Student: The binder covers a patch of strands and neighbouring loops on UPF0102 protein B4O97_16555, from Marispirochaeta.

The target sequence is MNRSQQGRSGEQEAACYLQNLGHDIVTRNYSARNGEIDLITSLDERLHFVEVKKWILPRENLEFSINRRKIHRIRRTAEDFLAKNSRFRNWEKQFDVVYISETDRCVHYIPQAFEGGAE

The starting design, a 79-residue minibinder, is MSNLEKYKEKKEKLKDVVKKLGDKFDKLSPEDKSEFITLYLEVIIIFGANEGLEEISDSTINKMDDLLEELNEILKKAQ

Structure prediction before any mutation:
């Protein structure tokens, strides 16, 4: 099995976690010219743009961080989604990160991990 | 103090408390280990999001203060 099947497994795990918190899945693997968003969910008239990351304790390296370049791409991709889906125009928007720990199988959900804003 | 100066000061404080908790990680309760990991991940997101910026938002400064408070609470329990 290849990377895309492994990536979908982690994203499904994140999706299930968020659904257990009451989220509805709006779309998965949204792609635009400027980037991708792993999950877009909704809860209580709030739209969540979610990045899913796998990580391995206790190593810290750049592979597990979300840098400014990635954040910029996520923000621009979210703007593209909103432009094409006007029904969410008046909803609150939020950028979240879900870390999936491969060591202990725990999900670490970080709501509002970074702010939205045009740069 | 400008937000950039506040950011640099709080960044060093966050690095220090994270290092101290990392040194004590194996001695933390299971609950405190999980909380520390989540807080640590939030810290590295902030550092990555603000790398090289000249202007830092009030929201970022406030979040750094919250993280410092929470991490120091865990550290006190570990001492």
């Amino acid at each position: 099995m290849n990377r895309s099947q492994q990536g979908r497994s982690g994203e499904q795990e994140a999706a299930c976690y968020l659904q257990n918190l009451g989220h509805d899945i709006v779309t998965r693997n949204y792609s635009a010219r400027n980037g991708e968003i792993d999950l877009i969910t909704s809860l209580d008239e709030r739209l969540h743009f979610v990045e899913v990351k796998k990580w391995i304790l206790p190593r810290e390296n750049l592979e597990f961080s979300i840098n400014r370049r990635k954040i910029h791409r996520i923000r621009r991709t979210a703007e593209d989604f909103l432009a094409k889906n006007s029904r969410f125009r008046n909803w609150e928007k939020q950028f979240d990160v879900v870390y999936i720990s491969e060591t202990d199988r725990c999900v670490h959900y970080i709501p509002q991990a970074f702010e939205g804003g045009a740069e | 103090m400008s937000n950039l100066e506040k950011y640099k000061e709080k960044k060093e404080k966050l690095k220090d408390v994270v290092k101290k908790l990392g040194d004590k990680f194996d001695k933390l309760s299971p609950e405190d280990k999980s909380e520390f990991i989540t807080l640590y991940l939030e810290v590295i997101i902030i550092f990555g999001a603000n790398e090289g910026l000249e202007e830092i938002s009030d929201s970022t400064i406030n979040k750094m203060d919250d993280l410092l408070e929470e991490l120091n609470e865990i550290l006190k329990k570990a001492q």

How do they meet?

Tutor: Mainly through the binder's second helix, which lies against the target's Trp55, Val97, Tyr99, His108 and Ile110. Every structure and binding outcome here is computed, with nothing measured. Mutations are always in the binder, and each variant is made from, and compared with, the best design so far.

Student: What do Tyr40Glu and Gly48Leu do?

Tutor: They are predicted to weaken binding greatly, and no reliable pose emerges. Tyr40 hydrogen-bonds to target Glu60, which a glutamate might repel. Gly48 makes a backbone hydrogen bond with target Arg68, an approach that leucine might obstruct. Either could be responsible.

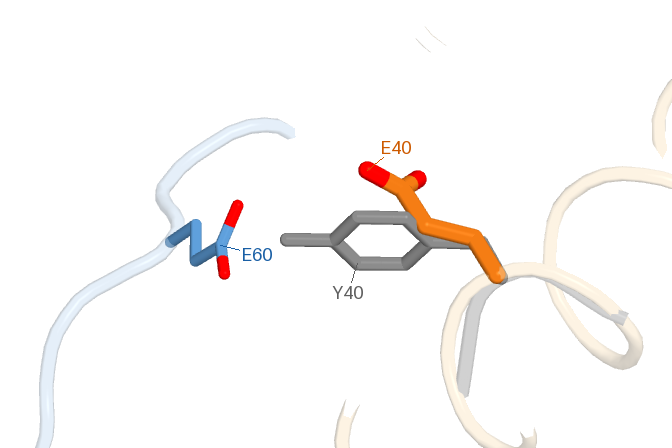
Tyr40Glu near target Glu60, with the variant laid onto the earlier pose, the old side chain gray, the new orange and target residues blue. These views use one predicted model apiece and draw its polar contacts as dashes; the text goes by what most predictions agree on, which may be fewer bonds.

Student: And Ser34His with Ile37Val?

Tutor: This pair is predicted to strengthen binding and is carried forward. Ser34 only grazes target His108, whereas histidine packs against it and hydrogen-bonds to the backbone of target Val107, a plausible gain. Val37 keeps the target's Trp55 and His108 but loses Leu57.

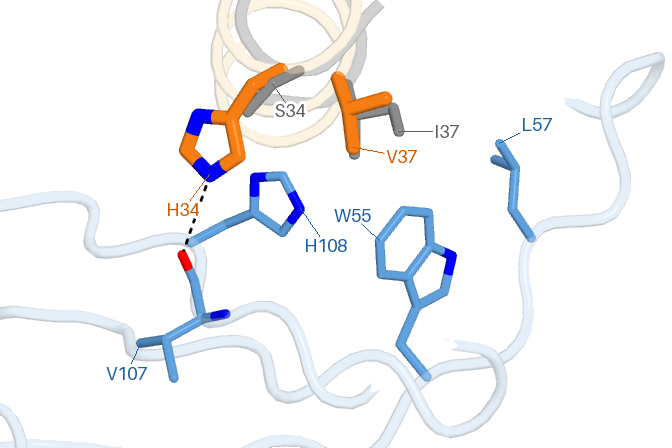
Ile37Val and Ser34His with target Trp55, Leu57, Val107 and His108.

Student: How about Val18Ile and Phe25Tyr, in the first helix?

Tutor: Predicted binding is essentially unchanged, so neither is kept. Position 18 loses only a faint touch on target Leu62, and neither ring at 25 makes lasting contact.

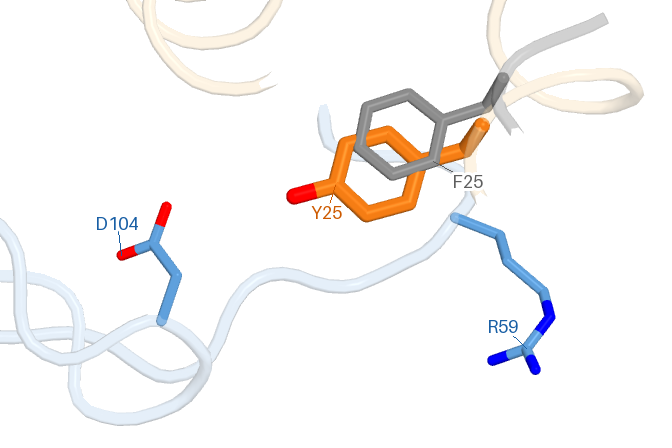
Phe25Tyr with target Arg59 and Asp104.

Student: Suppose Val37Ile restores the isoleucine, alongside Glu42Ala?

Tutor: That is predicted to boost binding, and both are retained. Position 37 still meets target Trp55 and His108, while Ala42 mostly withdraws from target Ile110. Removing a charge beside that hydrophobic residue may help. The binder's first helix also gains contacts, Leu14 and Lys15 with target Leu62 and Val18 with target Arg59.

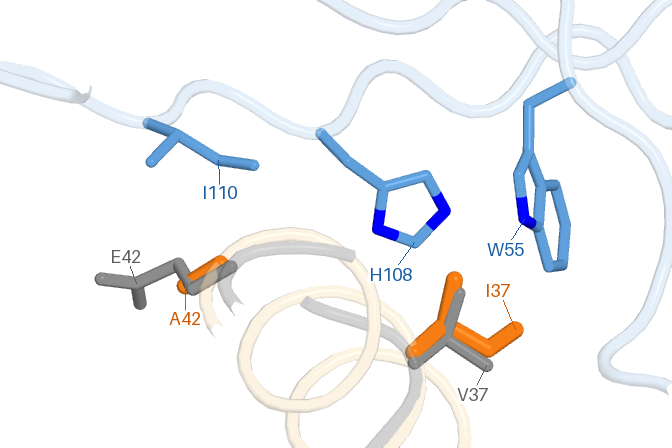
Val37Ile and Glu42Ala with target Trp55, His108 and Ile110.

Student: What about Phe25Trp with Ile45Ala?

Tutor: They are predicted to diminish binding sharply. Ile45 packs against the target's Val97, Tyr99, Ile110 and Ala113, and alanine reaches only Ala113, probably leaving a hydrophobic hollow unfilled. However, Trp25 newly meets target Leu57 and Thr103 and the pose shifts, so the cause isn't isolated.

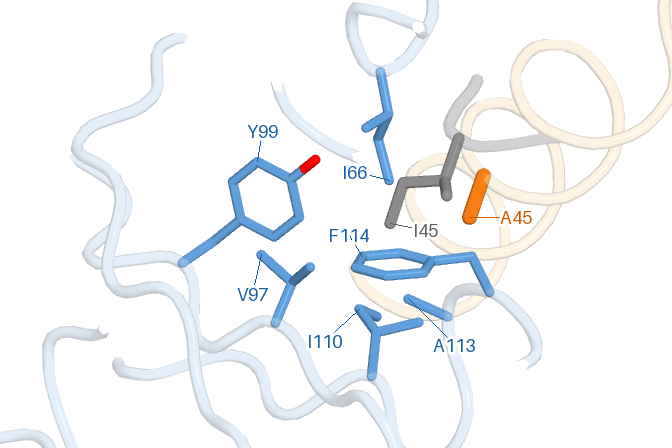
Ile45Ala amid target Ile66, Val97, Tyr99, Ile110, Ala113 and Phe114.

Student: And Lys19Gln with Phe25Tyr?

Tutor: This variant is predicted to weaken binding. Lys19 lies against target Glu60, a complementary charge, and glutamine loses that contact. Tyr25 merely brushes target Arg59, and the first helix lets go of target Leu62.

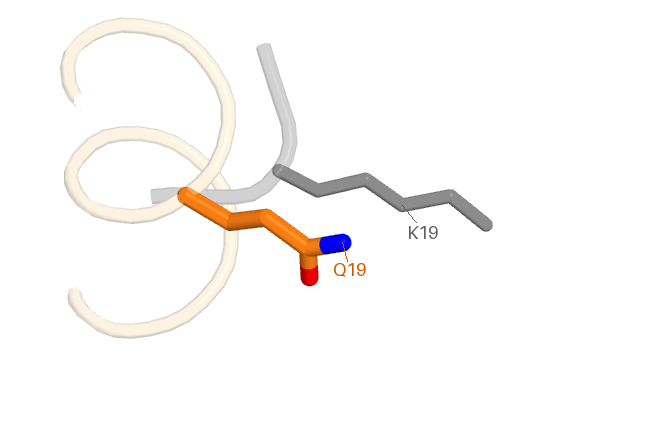
Lys19Gln, with the old binder laid onto the new pose and no target residue close enough to draw.

Student: What happens with His34Phe and Tyr40Trp?

Tutor: Together they are predicted to diminish binding. Phe34 packs on target Cys106 and His108, but its ring cannot hydrogen-bond to the Val107 backbone. Trp40 trades target Pro58 for Trp55 and Asn61, and first-helix contacts are lost too.

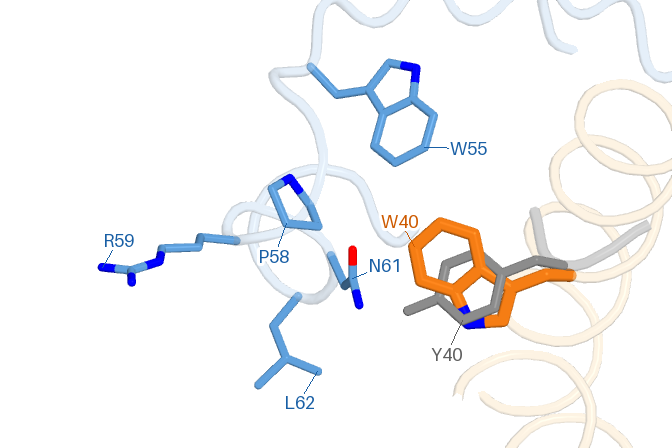
Tyr40Trp with target Trp55, Pro58, Arg59, Asn61 and Leu62.

Student: How do Ser2Thr, Leu14Phe and Tyr40Phe fare?

Tutor: They are predicted to weaken binding. Position 2 stays clear of the target. Phe14 loses leucine's contact with target Leu62, while Phe40 moves from target Pro58 to Trp55 and Leu62. The larger residue at 14 may fit that loop poorly.

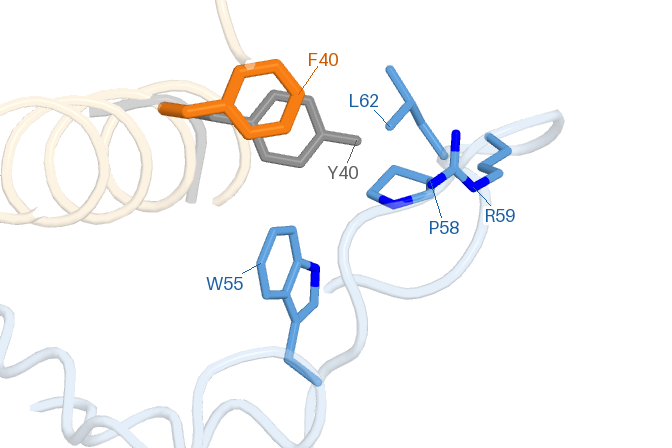
Tyr40Phe with target Trp55, Pro58, Arg59 and Leu62.

Student: And Ile44Met, Phe47Met and Glu51Asn?

Tutor: Binding is predicted to stay about level, so they are not adopted. All three positions stop packing on target Phe64, though 51 keeps its backbone hydrogen bond to target Arg68. That packing seems dispensable, or is offset by new contacts such as binder Ser59 with target Glu115.

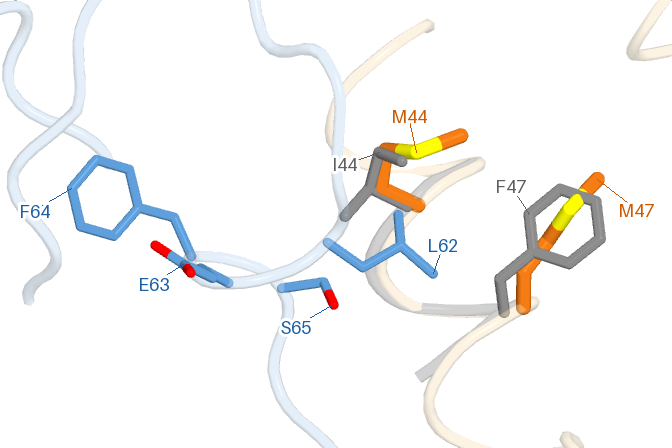
Ile44Met and Phe47Met with target Leu62, Glu63, Phe64 and Ser65.

Student: What of Thr38Ser with Leu41Thr?

Tutor: They make little difference to predicted binding and are left behind. Ser38 loses the hydrogen bond to target His108. Thr41 exchanges packing on target Trp55, Tyr99 and His108 for a hydrogen bond to Tyr99. The pose shifts and binder Phe25 gains contacts, perhaps compensating.

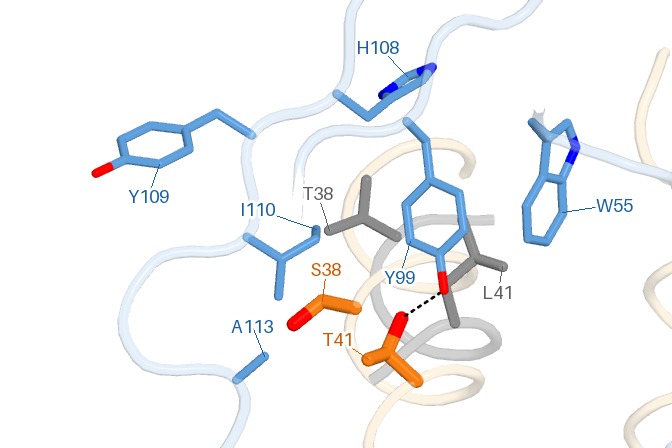
Leu41Thr and Thr38Ser with target Trp55, Tyr99, His108 and Ile110.

Student: And Lys15Met with Lys19Arg?

Tutor: The pair is predicted to diminish binding. The lysines touch target Leu62 and Glu60 respectively, and neither replacement holds on. Arginine preserves the charge, so charge alone appears insufficient.

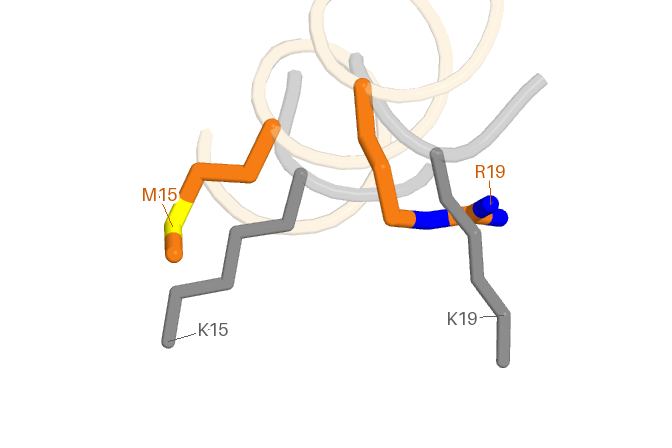
Lys15Met and Lys19Arg, with the old binder laid onto the new pose and no target residue near enough to draw.

Student: What do Lys11Leu and Leu41Phe do?

Tutor: They are predicted to weaken binding. Phe41 has the same target partners as leucine, so its bulk adds none. Leu11 loses the lysine's packing on target Phe64, and the first helix again leaves target Leu62.

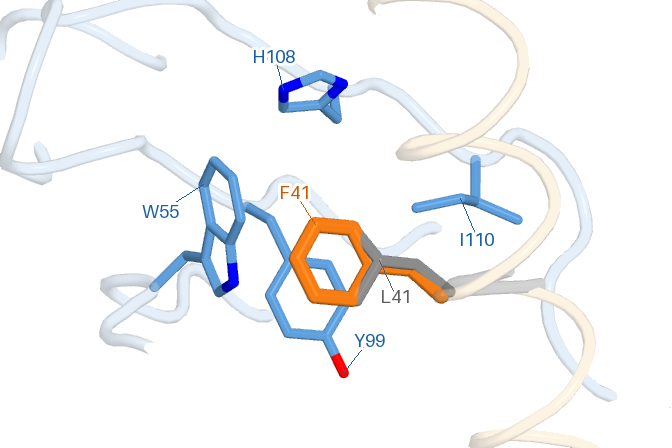
Leu41Phe with target Trp55, Tyr99, His108 and Ile110.

Student: How about Ser2Thr, Ile44Thr and Ser59Lys?

Tutor: This variant is predicted to strengthen binding and becomes the best design so far. Ser59, in the third helix, has no steady partner, but lysine forms a salt bridge with target Glu115. Thr44 keeps target Phe64 and drops Leu62, while Thr2 makes no contact. The charge pair is an appealing explanation, though it isn't tested alone.

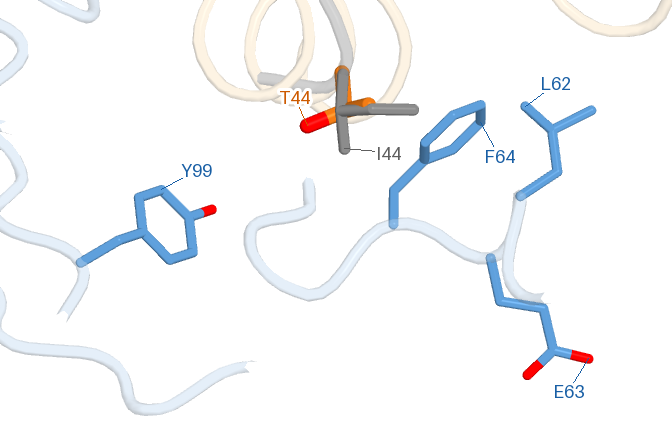
Ile44Thr with target Leu62, Glu63, Phe64 and Tyr99.

Student: And Lys6Leu, Lys11Leu and Glu51Tyr?

Tutor: They are predicted to diminish binding. Position 6 remains off the target, and Tyr51 preserves the backbone bond to target Arg68. Leu11 again loses target Phe64 as other first-helix contacts fall away, which suggests that lysine suits that position better.

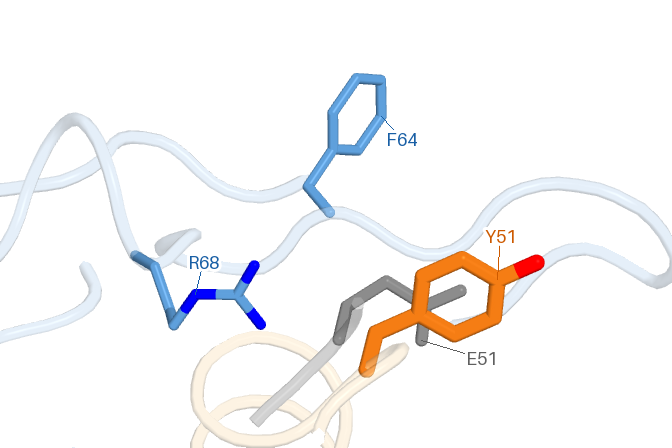
Glu51Tyr with target Phe64 and Arg68.

Student: What comes of Leu14Tyr, Ile37Pro and Tyr40Arg?

Tutor: They are predicted to weaken binding severely, leaving no dependable pose. The original residues pack on the target's Leu62, Trp55, Pro58 and His108. Proline may distort the second helix, and arginine puts a charge against hydrophobic partners, but their effects can't be separated.

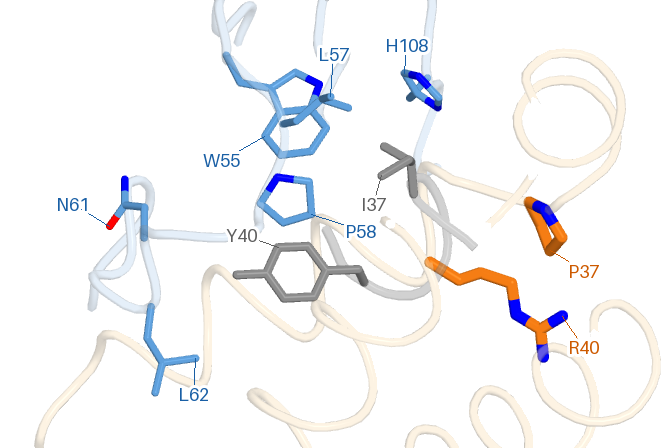
Tyr40Arg and Ile37Pro, with the variant laid onto the earlier pose, near target Trp55, Pro58, Leu62 and His108.

Student: And Gly22Asn with Ile37Val?

Tutor: Predicted binding hardly moves, so neither is kept. Asn22 just grazes target Arg59. Val37 loses target Pro58 but retains Trp55 and His108, so either branched residue seems to serve.

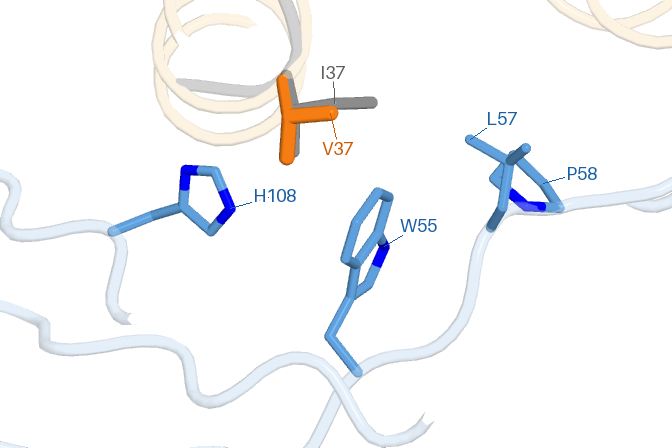
Ile37Val with target Trp55, Leu57, Pro58 and His108.

Student: What about Tyr40Phe with Glu51Tyr?

Tutor: They are predicted to leave binding much the same and are set aside. Phe40 keeps target Trp55 and Pro58 and adds Leu57, while Tyr51 retains the backbone bond. The hydroxyl at 40 appears optional here.

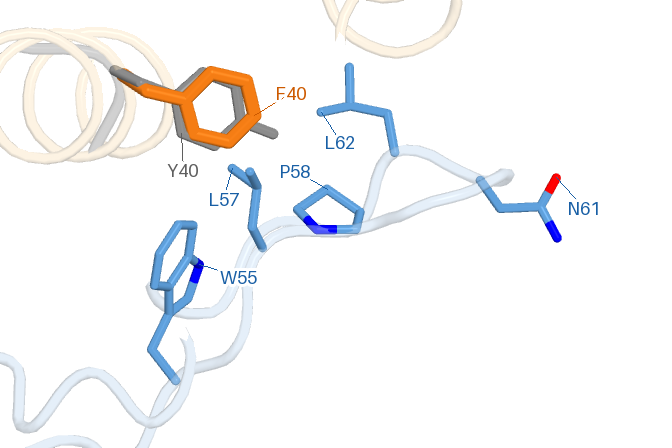
Tyr40Phe with target Trp55, Leu57, Pro58, Asn61 and Leu62.

Student: And Val18Thr, Phe25Asp and Glu51Asp?

Tutor: No real change in binding is predicted, and none is carried forward. Position 18 loses target Pro58 and Arg59, 25 loses Leu57, and 51 loses its bond to Arg68. The contacts don't explain why this costs so little.

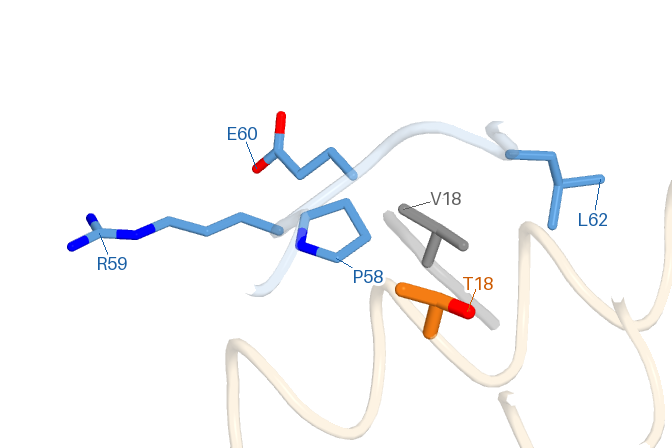
Val18Thr with target Pro58, Arg59, Glu60 and Leu62.

Student: Which design is best overall?

Tutor: The one carrying Ser2Thr, Ser34His, Glu42Ala, Ile44Thr and Ser59Lys. It has a confidently modelled interface and is predicted to strengthen binding greatly over the start.

Its sequence is MTNLEKYKEKKEKLKDVVKKLGDKFDKLSPEDKHEFITLYLAVTIIFGANEGLEEISDKTINKMDDLLEELNEILKKAQ

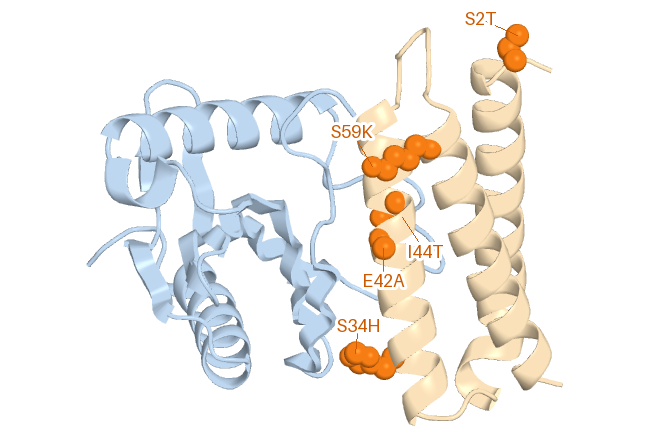
The whole final complex, with the target pale blue, the binder pale orange and side chains that differ from the start as orange spheres.

Student: So what does this target want from a binder?

Tutor: The predictions favor a helix with a hydrophobic face: isoleucine or valine at 37 and tyrosine or phenylalanine at 40 against target Trp55, with Ile45 reaching target Val97 and Ala113. Leu41 sits between them, although threonine is tolerated in a shifted pose, and Ala42 and Thr44 are favored alongside.

Around that face, they favor His34 bonding to the target's Val107 backbone, Gly48 beside target Arg68 and Lys59 pairing with target Glu115. The first helix does best keeping Lys11, Leu14, Lys15 and Lys19, with the first three against target Phe64 and Leu62.

They argue against charge at 40, proline at 37, alanine at 45, bulk at 48 and aromatic rings at 14. Since the mutations come in groups, each of these preferences remains an inference.